Editing a nanobody against prophage pi2 protein 07

The target was prophage pi2 protein 07 from Sporolactobacillus, and the sequence used may be just one domain of it: MENVQIILNEKFLQAEVQKLIRAEMVWWHMDDLRAKTGKSQNWLKDNILYQPRFRKELETFTHFPESQGDKWCFIADKMEQFLKLHFRDIFVQEECKVRRLG

The binder was a nanobody, which started from this sequence: QVQLQESGGGLVQAGGSLRLSCAVSGSTISDFYLGWYRQAPGKQREFVASITDDGKTYYRDSVKGRFTISRDNAKNTVYLQMNSLKPEDTAVYYCNAVRYPPGSTIDYYDYWGQGTQVTVSS

Predicted structure:
Amino acid sequence: MENVQIILNEKFLQAEVQKLIRAEMVWWHMDDLRAKTGKSQNWLKDNILYQPRFRKELETFTHFPESQGDKWCFIADKMEQFLKLHFRDIFVQEECKVRRLG
Amino acid sequence: QVQLQESGGGLVQAGGSLRLSCAVSGSTISDFYLGWYRQAPGKQREFVASITDDGKTYYRDSVKGRFTISRDNAKNTVYLQMNSLKPEDTAVYYCNAVRYPPGSTIDYYDYWGQGTQVTVSS
């Protein structure tokens, strides 16, 4: 069963691998971020993208749209790492924070 | 010691204009990112507009073209010009100032004002 099943499905598996390669993105746009997180564009803007505490870090891998027709762009692996690292911080709705260096 | 004080809120009819001011005391603002956020009753705080230390501006889609953020570093003040106001713009508007230490992308100081009420009547 194992060897026969693997051999019989090889063309199918090669086709699926090529789809995954072609669908793999180095850059994400807003629709990709929405799909990966399951959140609306406004939720993402309000809770992540325009949150002051994340801004400087986001700027290292995010293009913020600056004019009409300009689109969000993210380095995909960096955004994924960011989302995993900050998961708890993203879901904590706090009022004002005061943070001091020292 | 850094304090932010908003002013310029009030009651205005739909289609009208208001200009919000946020005076910053306790520090110069030239290296701050500045912004305006708003919160309506029963809703979470949402982004309205921001301006970087080098003058780049960003807006929530629903206010783009109607609102203009600006800064006057000599007066230590940030402004929000709000035109063509709609009832859905009704909220408490908060001023925000953020400084990022050199060499860090994670650390920050942020400061918030007490808010100013904007009410747009239908």

The site on the target was mostly helical. It centred on the stretch from Y50 to E57, with D46 on one side and E59, T60 and the loop residues F64 and E66 on the other, and it extended to the basic C-terminal region. The starting nanobody met it with all three CDRs and some framework residues. Numbering runs sequentially along each chain and follows no antibody scheme, and edits always refer to the nanobody. All structures and changes in binding described here were computed, and none was measured.

The first mutant, N96S+Y100E, was predicted to bind much more weakly than the starting design. In CDR3, Y100 had hydrogen bonded to the backbone of target P52 and lain against target K56, while N96 only grazed P52. The mutant had no reliable pose. Glutamate might seem a good partner for a lysine, but it lacks tyrosine's reach and flat surface. That is a plausible cause, although N96S could have contributed.

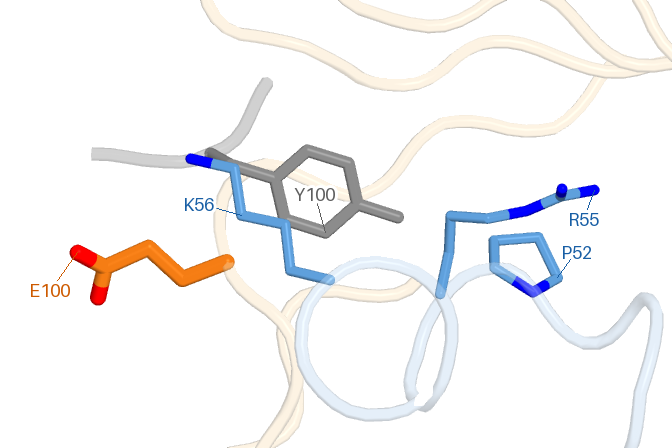
Y100E beside target P52, R55 and K56, with the old side chain gray, the new one orange and target residues blue, as in the other close-ups. Dashes in these pictures mark polar contacts in a single prediction; the description keeps to bonds found in a majority of the models.

Y33K+D107N also gave much weaker predicted binding. In CDR1, Y33 had rested on target R55 and hydrogen bonded to target K56 and E59, whereas D107 in CDR3 had no lasting contact. Again the complex could not be placed with confidence. A lysine at 33 would remove the ring and put positive charge beside two basic residues, which probably suited this patch poorly.

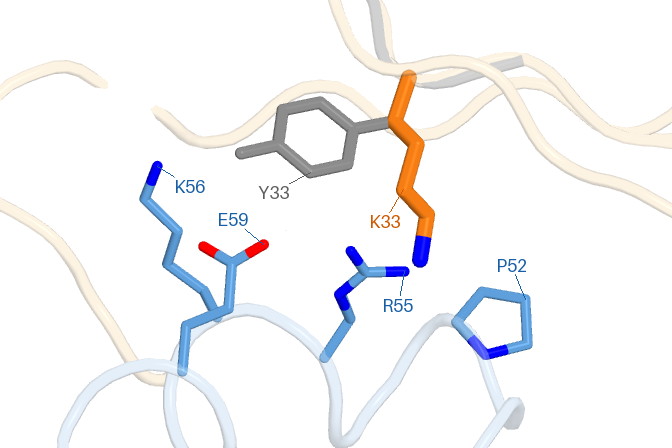
Y33K near target P52, R55, K56 and E59, with the mutant laid onto the earlier design's pose.

With T105A+Y109D, both in CDR3, predicted binding stayed about the same, and the starting design was retained. Alanine at 105 lost threonine's packing against target E57 but kept the contact with target K56 and the backbone-to-backbone hydrogen bond to E57, which needs no particular side chain. At 109, tyrosine's contact with target L101 gave way to an aspartate just brushing target R99 and R100.

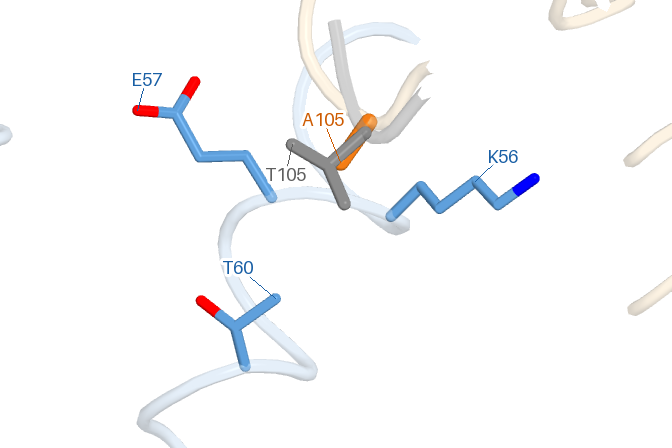
T105A with target K56, E57 and T60.

T57A+P101L was predicted to bind much more tightly and became the best design so far. Neither position 57 in CDR2 nor 101 in CDR3 touched the target steadily, before or after, but the pose shifted. Binder S50 now hydrogen bonded to the backbone of target Y50 and sat against target P52, taking over both roles from binder Y37. Binder Y100 gained a hydrogen bond to the backbone of target K56, and binder Q44 lost its bond to target N47. Removing proline may have let CDR3 settle differently, though the two edits were not tested separately.

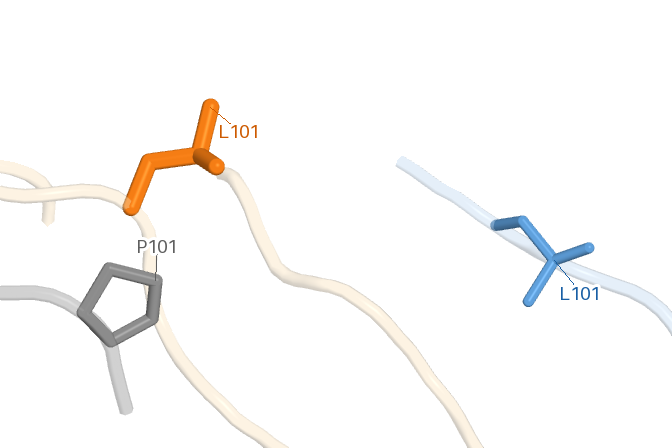
The nanobody's P101L edit, shown with the target's own L101.

Adding I106T+D110E in CDR3 tightened predicted binding further, and both edits were kept. Threonine at 106 leaned on target E57 as isoleucine had, perhaps as a more comfortable polar neighbour for an acid. Position 110 went from skimming target K97 and R99 to skimming target R53, K97 and V98. An acid fits those basic surroundings, but such faint contacts do not really explain the gain.

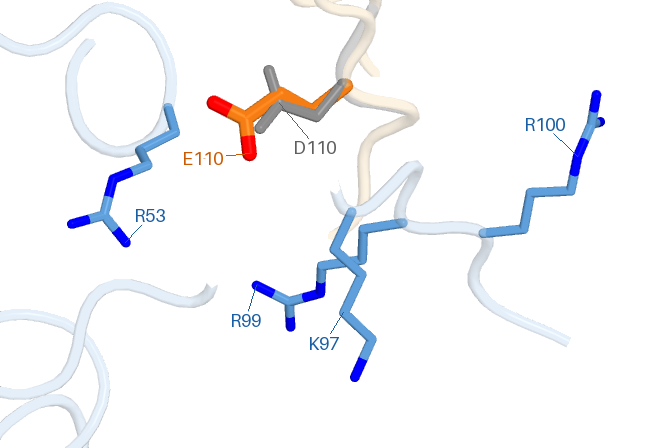
D110E with target R53, K97, R99 and R100.

Y33R+T52P was predicted to bind much more weakly than the best design so far. Arginine kept the tyrosine's contacts with target P52 and R55, reached target K56 and formed a salt bridge with target E59. Proline at 52 in CDR2 still touched R55, as threonine had. However, binder D54 moved close to the like-charged E59. That repulsion, a positive charge beside R55 or a proline-strained CDR2 could each have outweighed the salt bridge.

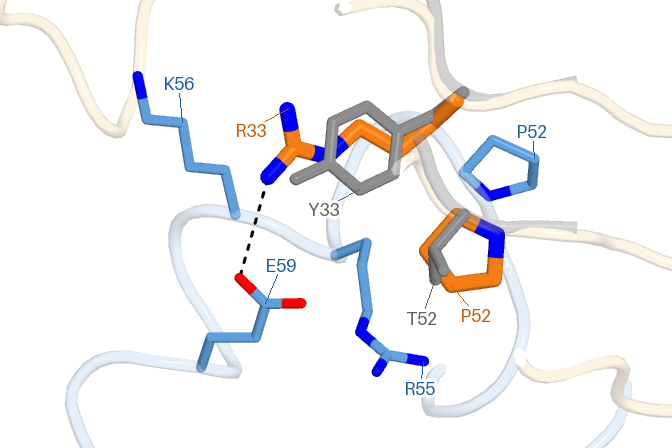
Y33R and T52P with target P52, R55, K56 and E59.

L34Y+T52S made no real difference to predicted binding and was not carried forward. Position 34 in CDR1 remained at the fringe of target P52. Serine at 52 lost threonine's contact with target R55, while binder K56 moved away from that same arginine. Either both changes mattered little, or lost packing and relieved repulsion cancelled.

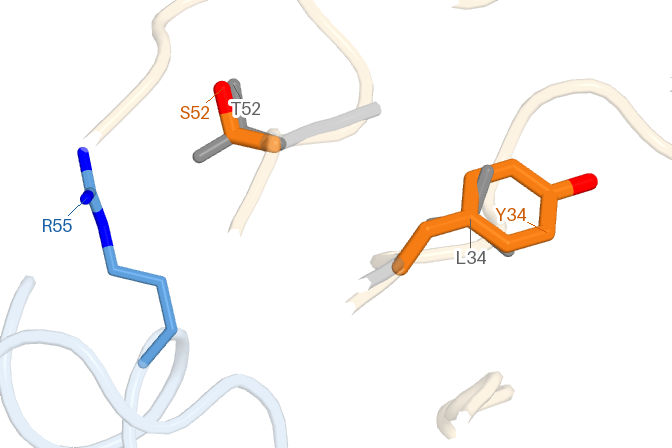
T52S and L34Y with target R55.

L34F+Y109D was predicted to bind more tightly and became the best design so far. Phenylalanine at 34 only grazed target P52, like the leucine before it. Y109 had by now been in faint contact with target R99, R100 and L101, and aspartate had no steady contact at all. The contacts leave this gain unexplained. Phenylalanine might support CDR1 from within, or extra negative charge might suit the basic region nearby, although Y109D had brought no gain alongside T105A.

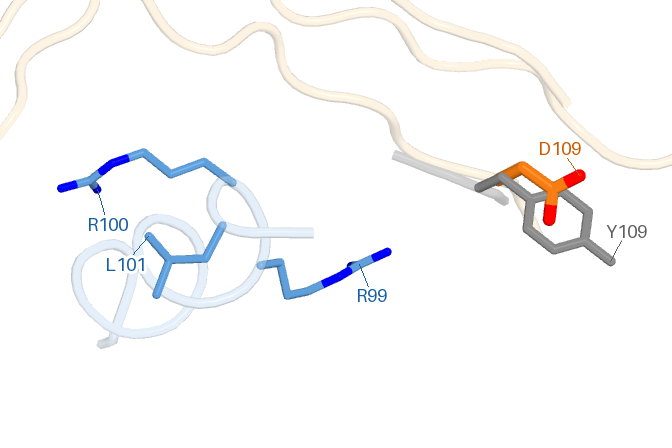
Y109D with target R99, R100 and L101.

Predicted binding was essentially unchanged by D54K+A57T, so neither edit was kept. Both CDR2 positions stayed clear of the target. Elsewhere, binder T106 and D107 picked up contacts with target L101 and R99 respectively, and binder K56 drew away from target R55. Since threonine returned to 57 at no apparent cost, P101L may have mattered more in the earlier gain, though D54K clouds the comparison.

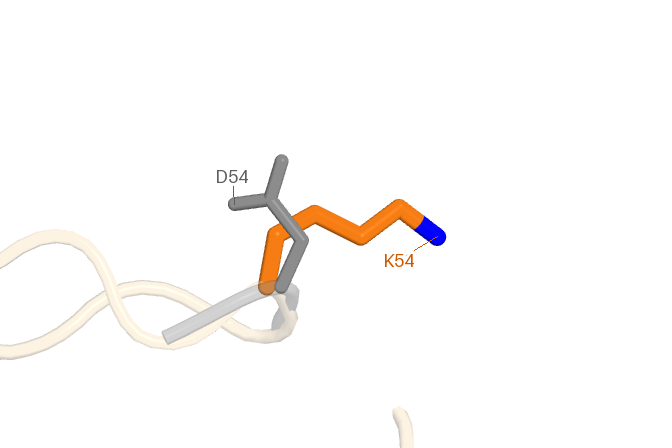
D54K, with no target residue close enough to be drawn.

Y100L+S104F weakened predicted binding. In the best design so far, Y100 hydrogen bonded to the target backbone at P52, R53, R55 and K56 and also lay along the K56 side chain. Leucine, which has no polar group, only brushed K56, and phenylalanine at 104 lost serine's faint contact with it. The backbones of binder L101 and G103 found new hydrogen bonds to that lysine, but binder T105 lost its hold on target K56 and E57, and binder T52 left target R55. The new bonds apparently could not make up for these losses.

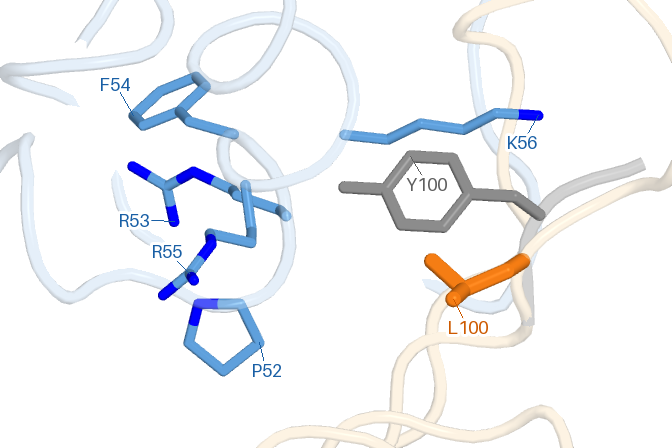
Y100L with target P52, R53, F54, R55 and K56.

For S50R+T105I, the prediction was much weaker binding. Binder S50 in CDR2 had fitted against target P52 while bonding to the backbone of target Y50. T105 had touched target K56 and T60 and paired with the backbone of E57. No dependable pose emerged for the mutant. Because 105 had accepted alanine, the likelier problem was a long, positive arginine in a snug space near target R55, though isoleucine was not cleared.

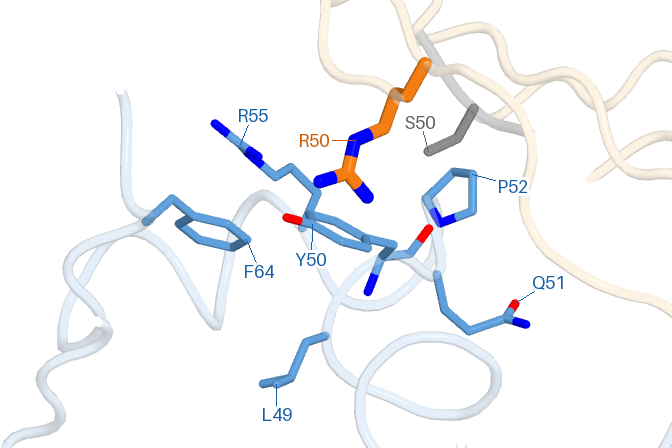
S50R with target L49, Y50, Q51, P52, R55 and F64.

G35V+Y100Q was predicted to bind much more weakly too. Valine at 35 in CDR1 pressed against target P52, which glycine had hardly reached. Glutamine at 100 stayed against target K56 but made none of tyrosine's bonds to the backbone. The pose shifted, and binder Y37, S50 and T52 lost their packing with target Q51, P52 and R55 respectively. New contacts, including a salt bridge from binder D61 to target K45, did not compensate. Crowding at 35 and the missing tyrosine may both have contributed.

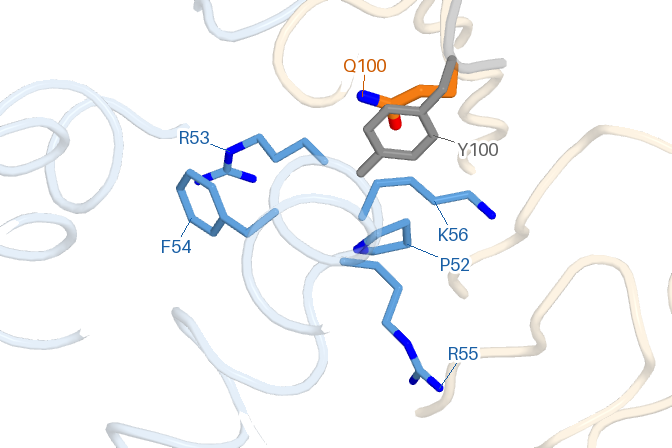
Y100Q with target P52, R53, F54, R55 and K56.

K56I+T105N was predicted to bind about as tightly as the best design so far and was set aside. Isoleucine in CDR2 gave up the lysine's salt bridge with target E66 but also its unfavourable closeness to target R55, possibly an even trade. Asparagine at 105 preserved threonine's contacts with target K56 and T60 and the bond to E57, again suggesting that the backbone mattered most there.

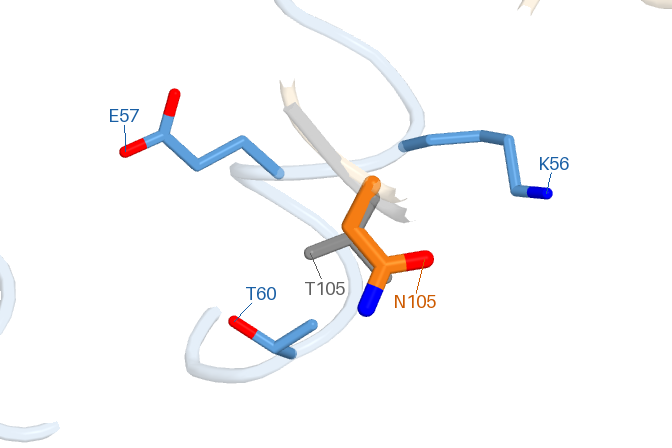
T105N with target K56, E57 and T60.

F34M+G35F produced much weaker predicted binding. Methionine lost the light touch on target P52, while phenylalanine at 35 lay directly against it, and the pose shifted. Binder Y33 moved from P52 toward target E59, and binder Y37 traded target Q51 for the backbone of target Y50. As with valine, a side chain at 35 seemed to displace the contacts around the proline.

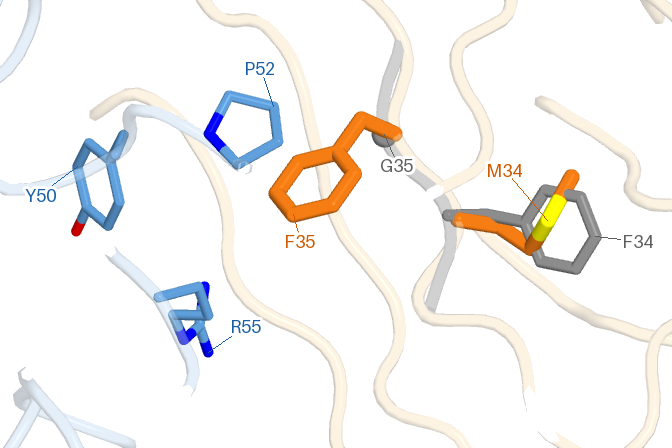
G35F and F34M with target Y50, P52 and R55, with the old binder laid onto the new pose.

Y33R+Y100K was predicted to bind far more weakly. It removed both the ring covering target P52 and R55 and the ring bonded to the neighbouring backbone, and no convincing pose remained. Two added positive charges facing target R53, R55 and K56 probably made matters worse.

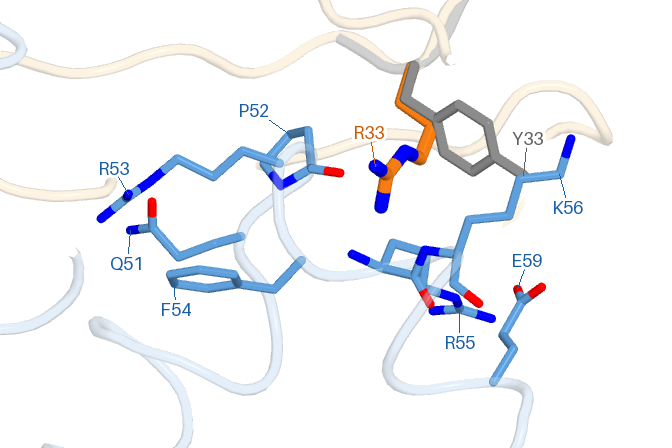
Y33R with target Q51, P52, R53, F54, R55, K56 and E59, with the mutant laid onto the earlier design's pose.

Y33R+Y100W likewise came out much weaker in predicted binding. Arginine bridged to target E59, but it lost tyrosine's packing and sat near the like-charged target R55. Tryptophan lay against target R55 and K56 without reproducing the backbone hydrogen bonds. Binder S50 lost its contacts with target Y50 and P52 to binder Y37, and binder E46 came close to the acidic target D46. A large ring at 100 was evidently not enough, at least alongside Y33R.

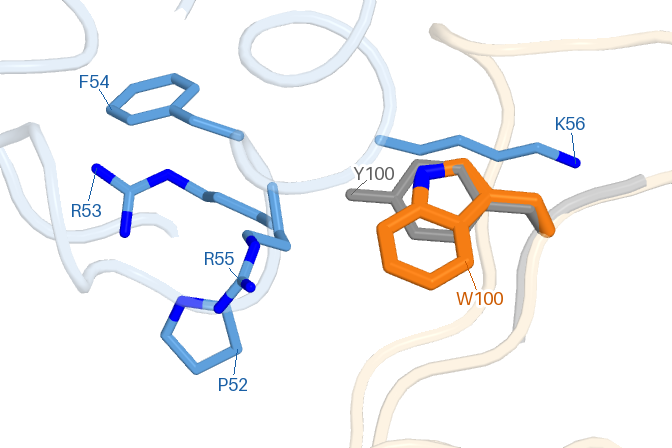
Y100W with target P52, R53, F54, R55 and K56.

The best design overall carried L34F+T57A+P101L+I106T+Y109D+D110E. It was predicted to bind much more tightly than the start, with a confidently modelled interface, and this was its sequence: QVQLQESGGGLVQAGGSLRLSCAVSGSTISDFYFGWYRQAPGKQREFVASITDDGKAYYRDSVKGRFTISRDNAKNTVYLQMNSLKPEDTAVYYCNAVRYLPGSTTDYDEYWGQGTQVTVSS

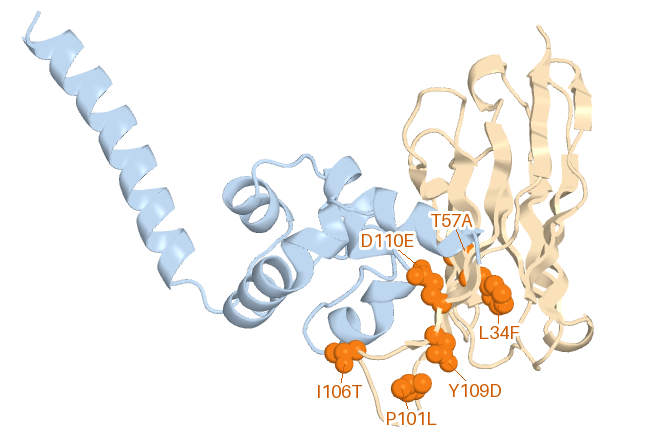
The whole final complex, with the target pale blue, the nanobody pale orange and the side chains that differ from the start as orange spheres.

For this target, the predictions favor a binder that fits closely around target Y50 to E57. Binder Y100 supplied hydrogen bonds to the backbone there, and binder Y33 covered target P52 and R55. Every mutant that replaced either tyrosine was predicted to bind more weakly, though each carried a second edit. Small residues, binder G35 and S50, appeared to leave room for the proline. Binder position 105 needed its backbone paired with target E57 and tolerated threonine, alanine or asparagine.

Several supporting contacts were never tested by editing. Binder F47 and Y58 lay against target Y50, binder Y37 bonded to target Q51, binder V98 and Y108 met target R53, and binder R60 formed a salt bridge with target D46.

The predicted gains came from edits at the margins, with leucine at 101, threonine at 106, acids at 109 and 110 and phenylalanine at 34, none of them isolated from its partner edit. The predictions argue against bulk at binder positions 35 and 50, and against positive charge at 33, 50 or 100, even where it offers a salt bridge to target E59.